# Reshaping a nanobody's contacts with a cupin protein

Our target was a cupin domain-containing protein from Alphaproteobacteria: MSFNQNDLVAHISLLPEQSRFHYPLHHGSMKVGIYAPVGEDDQTPHEQDELYIILSGTGVFEQEGSSIPFTSGEVLFVKAGATHRFANFSDDFKTWVIFWGPEGGE

Our binder began as this nanobody, numbered sequentially along its chain: QVQLAETGGGLVQPGGARTLSCAASESLLSFRSLGWYRQAPGKPRELVAEILLNRYSIYGDSLKGRFTISRDNAANTVNLQMNNLAPEDTALYYCNAIKPPGQDELFYWGQGTQVTVSS

Structure prediction before any mutation:
Amino acid sequence: MSFNQNDLVAHISLLPEQSRFHYPLHHGSMKVGIYAPVGEDDQTPHEQDELYIILSGTGVFEQEGSSIPFTSGEVLFVKAGATHRFANFSDDFKTWVIFWGPEGGE
Amino acid sequence: QVQLAETGGGLVQPGGARTLSCAASESLLSFRSLGWYRQAPGKPRELVAEILLNRYSIYGDSLKGRFTISRDNAANTVNLQMNNLAPEDTALYYCNAIKPPGQDELFYWGQGTQVTVSS
Repeated sequence: MSFNQNDLVAHISLLPEQSRFHYPLHHGSMKVGIYAPVGEDDQTPHEQDELYIILSGTGVFEQEGSSIPFTSGEVLFVKAGATHRFANFSDDFKTWVIFWGPEGGE
Repeated sequence: QVQLAETGGGLVQPGGARTLSCAASESLLSFRSLGWYRQAPGKPRELVAEILLNRYSIYGDSLKGRFTISRDNAANTVNLQMNNLAPEDTALYYCNAIKPPGQDELFYWGQGTQVTVSS
């Protein structure tokens, strides 16, 4: 299965501000798609291990009390169950999201 | 409560064509996405096609460009045009819709329509 990034982003931009994500690729436990929040990223911890690959934009990534700045091309790993969020991100912020593995992580 | 009703199944000769239709009980614009899945006996349900609000379409790998999904927002219908059908396409075909949350992400399924390609 394959999909075009720009078309997926265009679709996501039509969704309500708190729901700007879609993960069309599914294989086993793996899900792949794009997250493009506006305003605040008010997410809660996820059950699977997670990878972000920053597609565009800048901001700060907060995880378990630490903060790092990010730019396009940054790869950010999040353990299952870890508290995390994006903060102070630019209007063009978009990221690939990959989930995989068992609940609780590997 | 969302209801999805599939029509258009039946018996088809190899190399034949068929259009499946799915009627939704509410506006298609209320869904994050709409799609078709299929399930052959003893196999997991698999994606056939998904169509997004911007009409971008995503297809499962096994279709080899033979299937086309479309949406008619005015009629509240989602259609699957299937061409050059083969015995491996025999399955129960399900209409699927996904609503964005106000709560959880919600998946809605029709009851399915059988497509049988004679051998």

Every structure here is a computed model, and every binding outcome is a prediction drawn from those models.

## 1. Positions 33, 56 and 59

We began with three binder changes: S to K at position 33 in CDR1, and, in CDR2, Y to E at position 56 and Y to W at position 59. S33 had grazed target H22, and Y59 target M1. Y56 had rested against target N4 and D7, hydrogen-bonding to the N4 backbone.

When these changes were modeled, the complex was greatly destabilized, and the starting design remained the parent, our best so far. The variant found no reliable placement on the target. A glutamate beside the acidic D7 is one suspect, though we cannot separate the three.

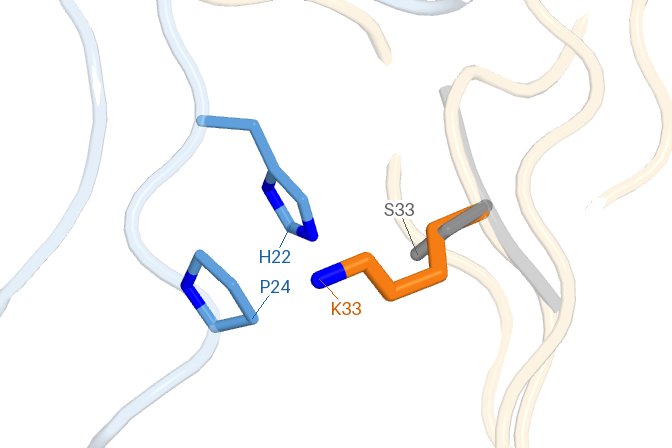
S to K at position 33 on the parent's pose, near target H22 and P24, with the old side chain gray, the new one orange and target residues blue. Dashes in these pictures mark polar contacts in a single prediction; only those that persist from model to model count as bonds in the text.

## 2. Positions 32, 33 and 54

This step combined R to K at position 32, S to K at position 33 and N to D at position 54. Binder R32 had lain against target L15, F21 and H22, its backbone hydrogen-bonded to H11. N54, in CDR2, had touched target H11 and hydrogen-bonded to the D7 backbone.

The substitutions sharply reduced predicted affinity, and the pose became uncertain. Lysine keeps arginine's charge without its flat tip, and aspartate lacks asparagine's hydrogen-bond donor. Either could have mattered, as could K33.

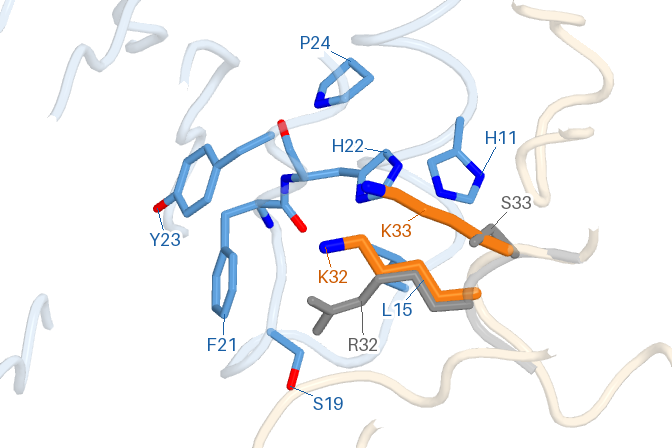
R to K at position 32 and S to K at position 33 on the parent's pose, with target H11, L15, F21 and H22.

## 3. Position 32

Now take a single change, R to N at position 32, where the arginine had reached across target L15, F21 and H22.

Relative to the parent, this made a much poorer predicted binder, with no trustworthy pose. Asparagine is short, and probably could not cover that patch.

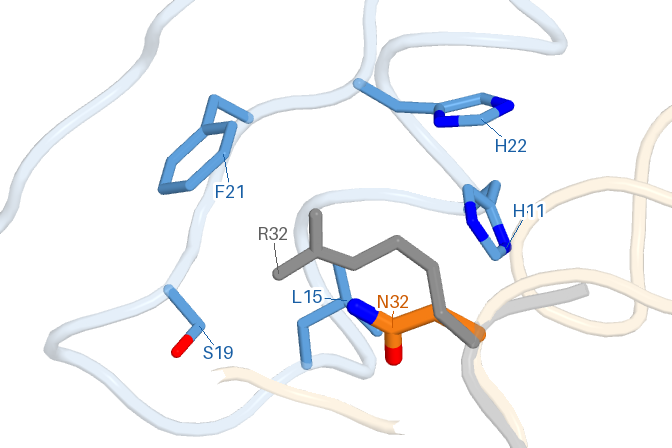
R to N at position 32 on the parent's pose, with target L15, F21 and H22.

## 4. Positions 50, 52 and 56

In CDR2 came E to F at position 50, L to K at position 52 and Y to I at position 56. E50 had hydrogen-bonded to target H22, L52 had leaned on target H11, and Y56 had covered target N4 and D7.

The predicted effect was strongly unfavorable, leaving the binder's placement unresolved. Two hydrogen-bonding side chains had gone and a charge had replaced a nonpolar contact, so there were several possible causes.

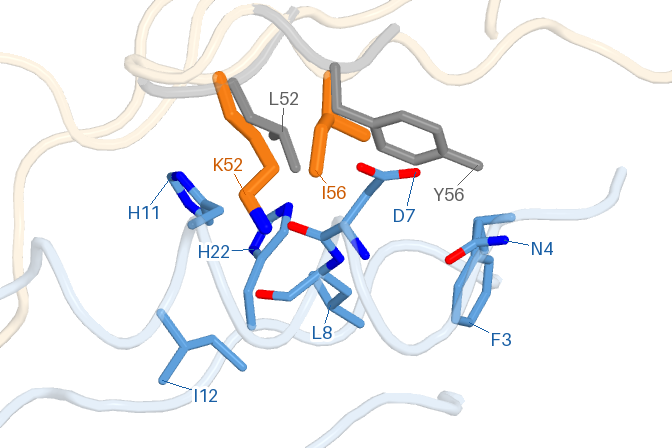
L to K at position 52 and Y to I at position 56 on the parent's pose, with target N4, D7, H11 and H22.

## 5. Position 54

Next was N to H at position 54, the residue that had touched target H11 and bonded to the D7 backbone.

When this was modeled, the complex was about as stable as before, and we kept the parent. But the pose shifted, and H54 made no lasting contact. Binder R32 left target L15 and H22, and L52 left H11. Meanwhile, framework Y37 met target P24 and hydrogen-bonded to its backbone, and framework E46 reached M1. The gains apparently offset the losses.

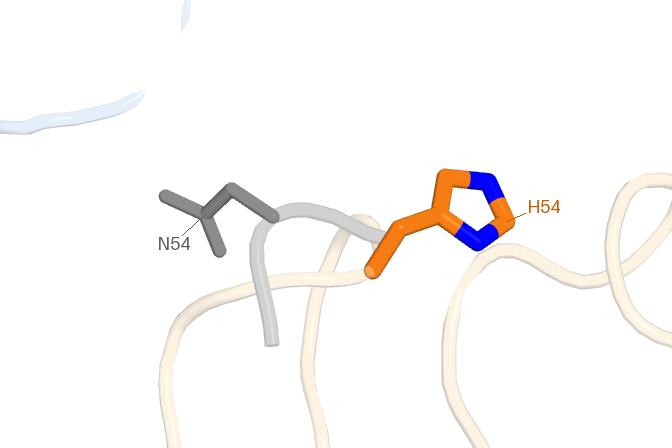
N to H at position 54, with the parent laid onto the variant's pose and no target residue near enough to draw.

## 6. Positions 52, 53 and 59

Here we had L to Y at position 52, L to Y at position 53 and Y to Q at position 59. Both leucines had touched target H11. L53 had also met L14 and bonded to H11 through its backbone, while Y59 had only brushed target M1.

These substitutions greatly reduced predicted affinity, and no dependable pose emerged. H11 and L14 lie on a helix, and two rings may have been too bulky against it, although Q59 could have contributed.

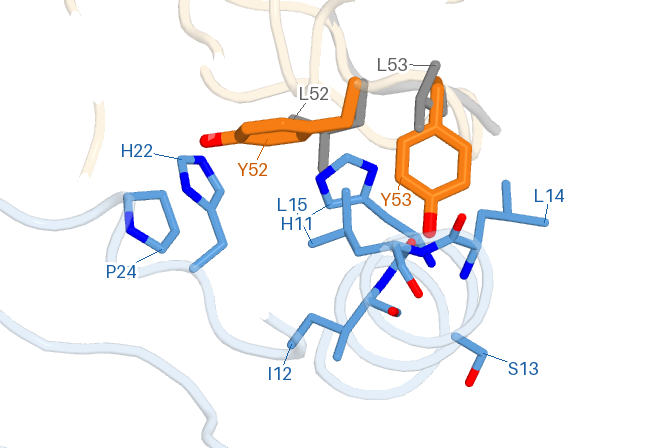
L to Y at positions 52 and 53 on the parent's pose, with target H11, L14 and H22.

## 7. Position 32

This step was R to Q at position 32, again replacing the side chain that had spanned target L15, F21 and H22.

Compared with the parent, the variant was predicted to bind far more weakly, and could not be placed reliably. Glutamine's extra length over asparagine did not help. In this parent, arginine's reach or charge seemed necessary.

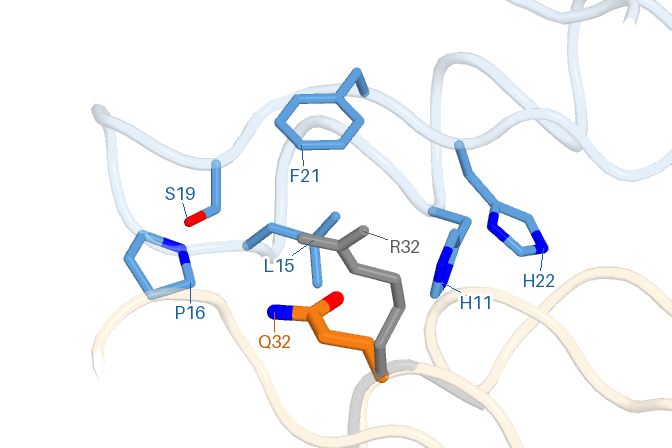
R to Q at position 32 on the parent's pose, with target L15, F21 and H22.

## 8. Positions 33, 52 and 53

Now consider S to H at position 33, L to F at position 52 and L to Y at position 53. The serine had skimmed target H22, and the leucines had sat against the target helix at H11 and L14.

The prediction was heavily unfavorable, with the pose in doubt. Three rings had replaced smaller side chains, so crowding is plausible, but we cannot say where.

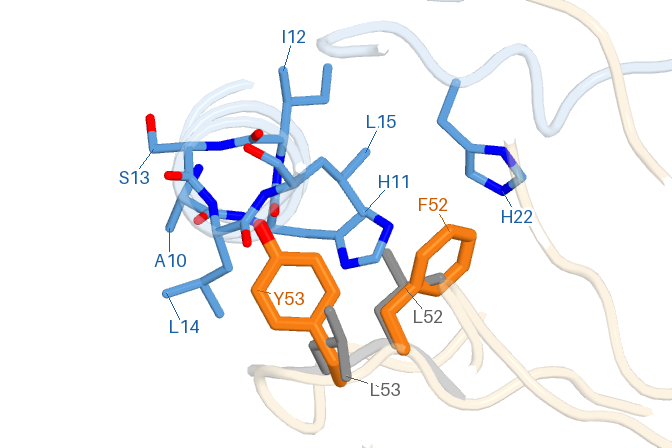
L to F at position 52 and L to Y at position 53 on the parent's pose, with target H11, L14 and H22.

## 9. Position 56

Then came Y to L at position 56, where the tyrosine had lain over target N4 and D7 and bonded to the N4 backbone.

In the model, the complex was greatly destabilized and had no well-defined arrangement. Leucine offers neither a flat ring nor a hydroxyl, and this fairly polar patch probably suited both.

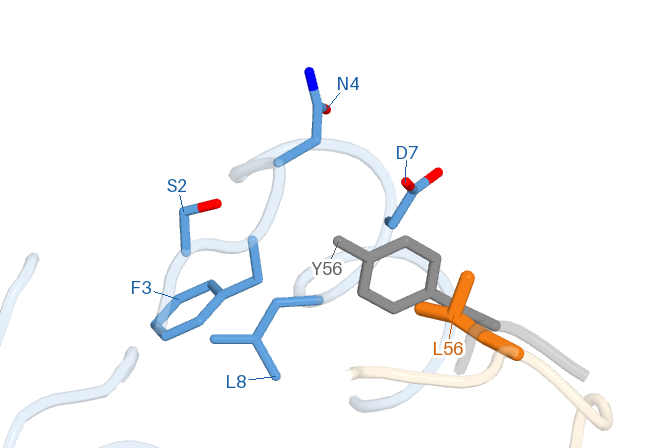
Y to L at position 56, with target F3, N4 and D7.

## 10. Position 50

Next, E to N at position 50 replaced the binder glutamate that had hydrogen-bonded to target H22.

The substitution reduced predicted affinity severely, and the pose could not be trusted. Asparagine can hydrogen-bond too, but it is shorter and uncharged, so it may have been a poor partner for that histidine.

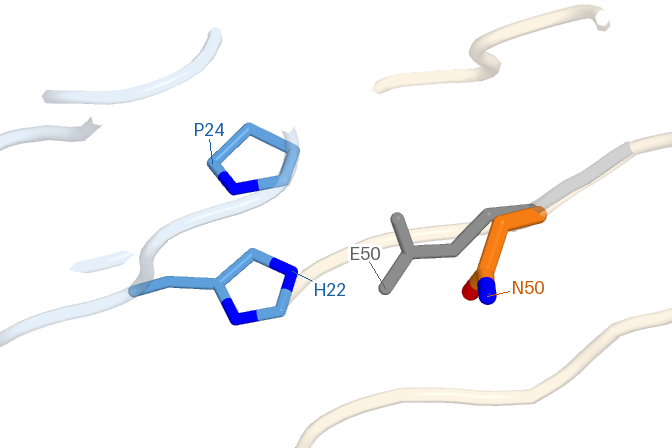
E to N at position 50 on the parent's pose, with target H22 and P24.

## 11. Positions 32, 103 and 107

This step joined R to N at position 32 with two CDR3 changes, Q to R at position 103 and F to H at position 107. R32 had covered target L15, F21 and H22. Neither Q103 nor F107 had held a lasting contact.

Relative to the parent, this made a better predicted binder, and it became the new parent. R103 formed a salt bridge with target D41 and lay against Q43. N32 kept only the L15 contact, and H107 just brushed target H26. Remember that N32 alone had been very costly. The CDR3 changes evidently compensated, perhaps by supplying a new anchor.

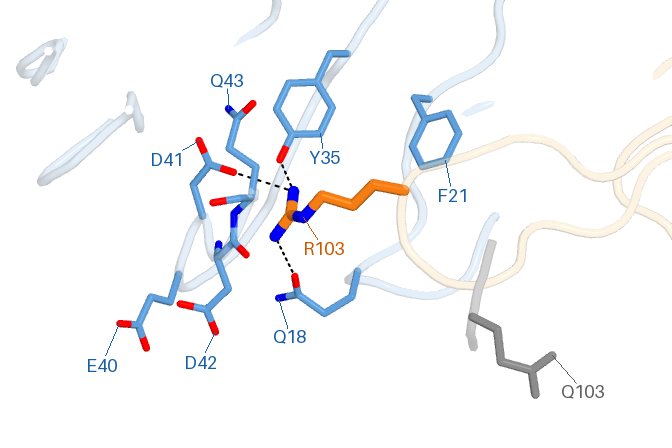
Q to R at position 103, with the earlier binder laid onto the variant's pose, near target F21, Y35, D41 and Q43.

## 12. Position 56

On the new parent came Y to I at position 56. The tyrosine had touched target F3, N4 and D7, still bonding to the N4 backbone.

The predicted effect was unfavorable. I56 retained only D7, and new contacts from binder L47 to target M1 and binder N54 to target A10 did not make up the difference. As with leucine, losing the ring and hydroxyl is the likely explanation.

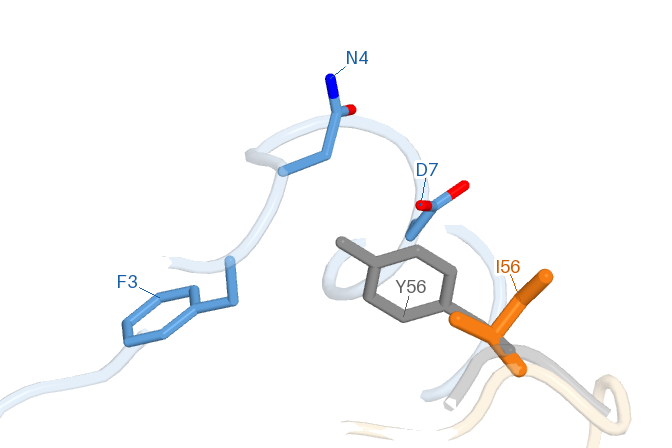
Y to I at position 56, with target F3, N4 and D7.

## 13. Position 103

R to Q at position 103 restored the original residue, replacing the arginine that had paired with target D41 and touched Q43.

When this was modeled, the complex was greatly destabilized, with no convincing pose. N32 and H107 were both still present, so the gain in step 11 had depended on R103, probably through its length and positive charge.

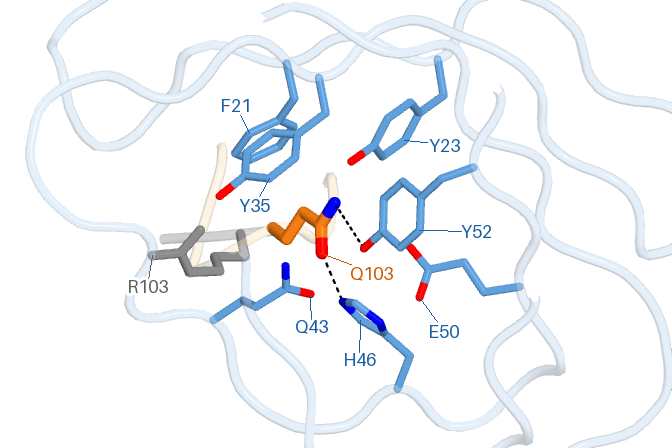
R to Q at position 103, with target F21, Y23, Y35, Q43 and H46.

## 14. Positions 98, 102 and 106

Three changes fell in CDR3: I to V at position 98, G to R at position 102 and L to E at position 106. I98 had grazed target H22, G102 had skimmed target Q18, S19 and F21, and L106 had made no stable contact.

The substitutions reduced predicted affinity, even though R102 gained a salt bridge with target D42. V98 and E106 stayed out of steady contact. The contacts do not explain the loss, though replacing a flexible glycine might have strained the loop.

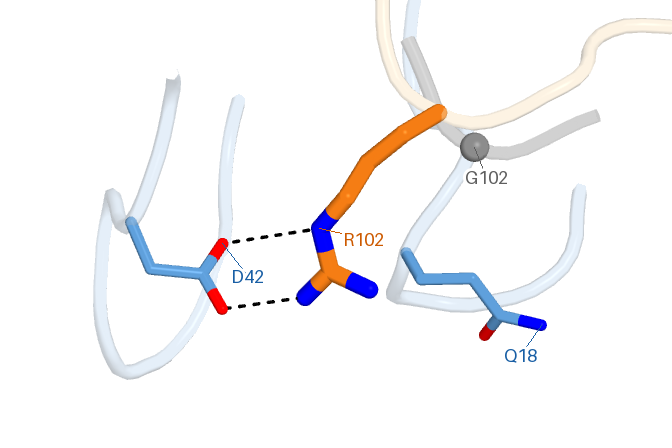
G to R at position 102, with target Q18 and D42.

## 15. Position 106

Now take L to E at position 106 by itself, at a site that had not held on to the target.

Relative to the parent, this made an essentially equivalent predicted binder, and it was not kept. E106 did not engage the target either. That points to V98, R102 or their combination as the likelier cost in step 14.

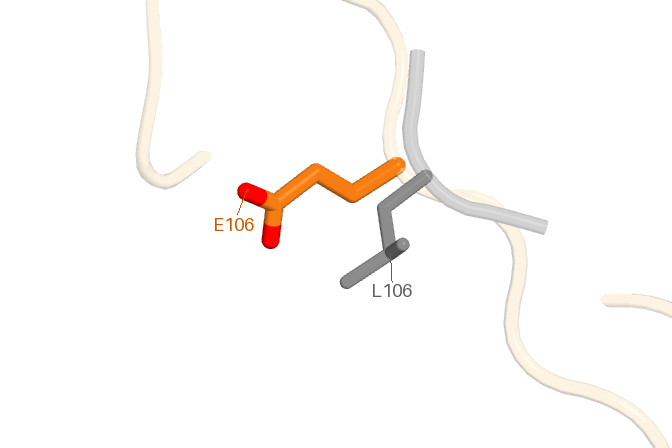
L to E at position 106, with no target residue near enough to draw.

## 16. Position 32

N to L at position 32 replaced the asparagine that had rested on target L15.

The prediction was unfavorable. L32 still touched L15, but binder P100 lost its contact with target S19. A nonpolar match looks sensible on paper, yet it may have nudged the neighboring CDR3.

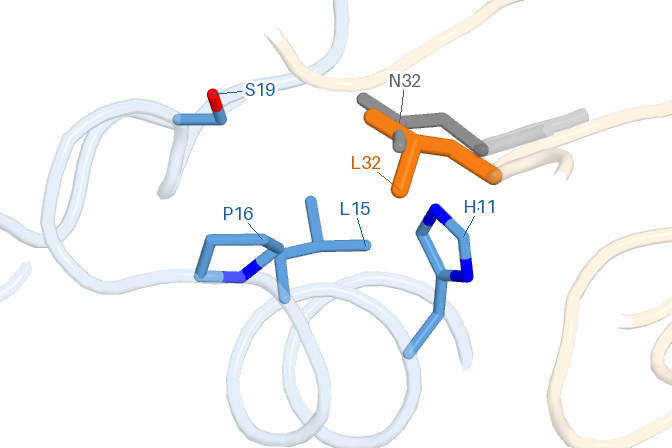
N to L at position 32, with target H11, L15 and S19.

## 17. Position 101

Then came P to V at position 101, a CDR3 residue with no lasting target contact.

When this was modeled, the complex was greatly stabilized, and the variant became the parent. V101 made no steady contact itself, so look at the other residues. Binder R103 now lay against target F21, with its backbone hydrogen-bonded to Y23, and the N32 backbone bonded to target H11. Proline restricts the backbone, and removing it probably let the loop settle more closely.

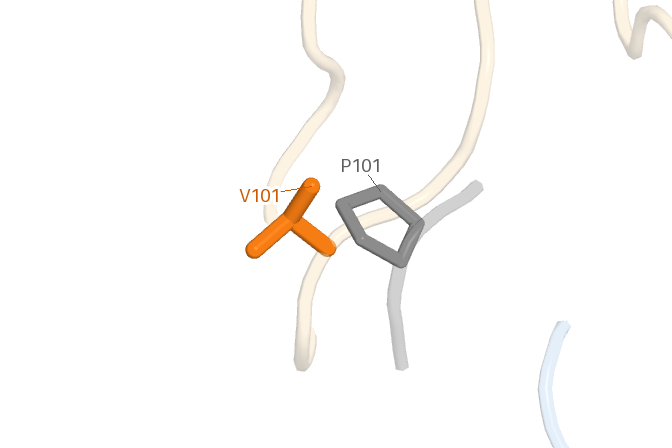
P to V at position 101, with no target residue near enough to draw.

## 18. Position 52

Next was L to M at position 52, where the leucine had touched target H11 and H22.

The substitution was about neutral for predicted affinity, and the parent stayed. M52 kept both histidine contacts and reached target L8, while binder I58 lost target P24. A flexible nonpolar side chain seemed to fit, trading one contact for another.

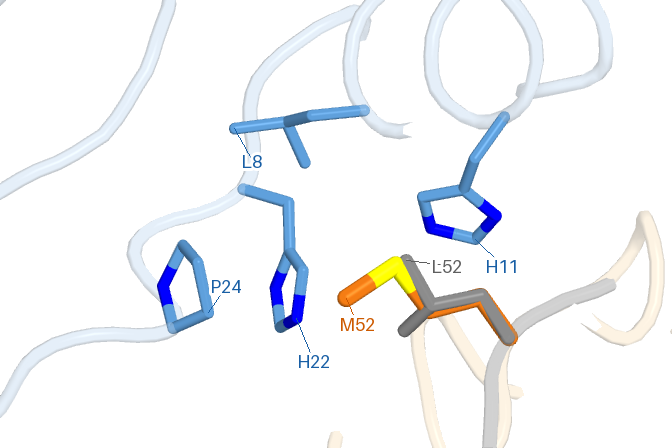
L to M at position 52, with target L8, H11, H22 and P24.

## 19. Positions 50, 52 and 102

This step combined E to L at position 50, L to F at position 52 and G to Y at position 102. E50 had hydrogen-bonded to target H22, L52 had met H11 and H22, and G102 had grazed F21.

Relative to the parent, this made a far poorer predicted binder, and it was dropped. L50 touched target P24, F52 added L8 and P24, and Y102 brushed D42. Binder N32 and S33 engaged target H22, and L47 reached M1. But E50's hydrogen bond was gone, N32 left L15, and both N32 and L53 lost their backbone bonds to H11. Those losses probably outweighed the added contacts, though no single change can be blamed.

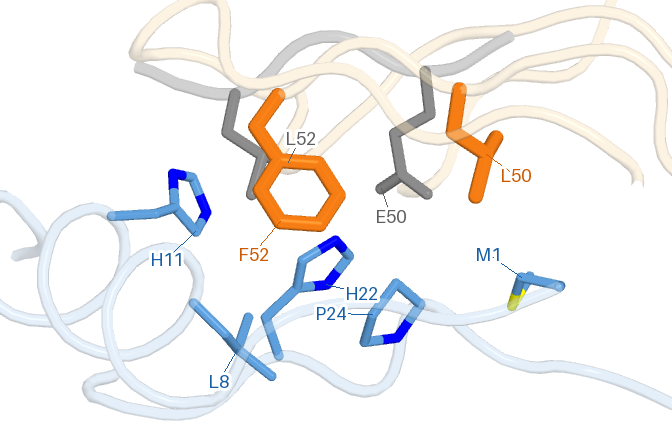
L to F at position 52 and E to L at position 50, with target L8, H11, H22 and P24.

## What this target wants from a binder

The best design came from step 17: QVQLAETGGGLVQPGGARTLSCAASESLLSFNSLGWYRQAPGKPRELVAEILLNRYSIYGDSLKGRFTISRDNAANTVNLQMNNLAPEDTALYYCNAIKPVGRDELHYWGQGTQVTVSS

It carried R to N at position 32, P to V at position 101, Q to R at position 103 and F to H at position 107. It was predicted to bind far better than the starting nanobody, with a confidently modeled interface.

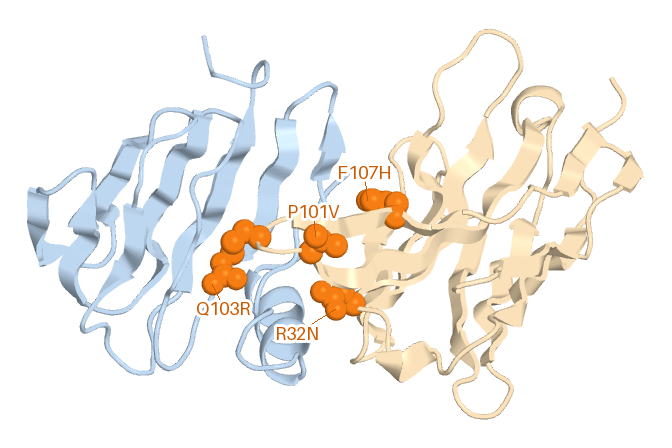
The whole final complex, with the target pale blue, the binder pale orange and side chains that differ from the start as orange spheres.

So what did the predictions favor? Along the target's N-terminal stretch and helix, they favored the original CDR2: tyrosine at 56 over F3, N4 and D7, and an acidic E50 bonding to H22. Leucines at 52 and 53 met H11, with methionine tolerated at 52. Binder N54, I58 and D61 completed this side, and the backbones of N32 and L53 both bonded to target H11.

In CDR3, they favored arginine at 103, with valine rather than proline at 101. R103 ended up against target F21, Y35, Q43 and H46, its backbone bonded to Y23, and its earlier D41 salt bridge was no longer evident. Around it, binder P100 touched target S19 and F21, D104 paired with K31, and E105 hydrogen-bonded to H22 and the Y23 backbone. Position 32 had favored arginine until CDR3 changed, after which asparagine served, and did better than leucine.

The predictions argued against aliphatic replacements for Y56 and against giving up E50 or R103. Rings at 52 and 53 and large residues at 102 also fared poorly, though only ever in combinations. Extra contacts alone did not ensure a better prediction, and a large gain came from a residue that made no steady contact at all.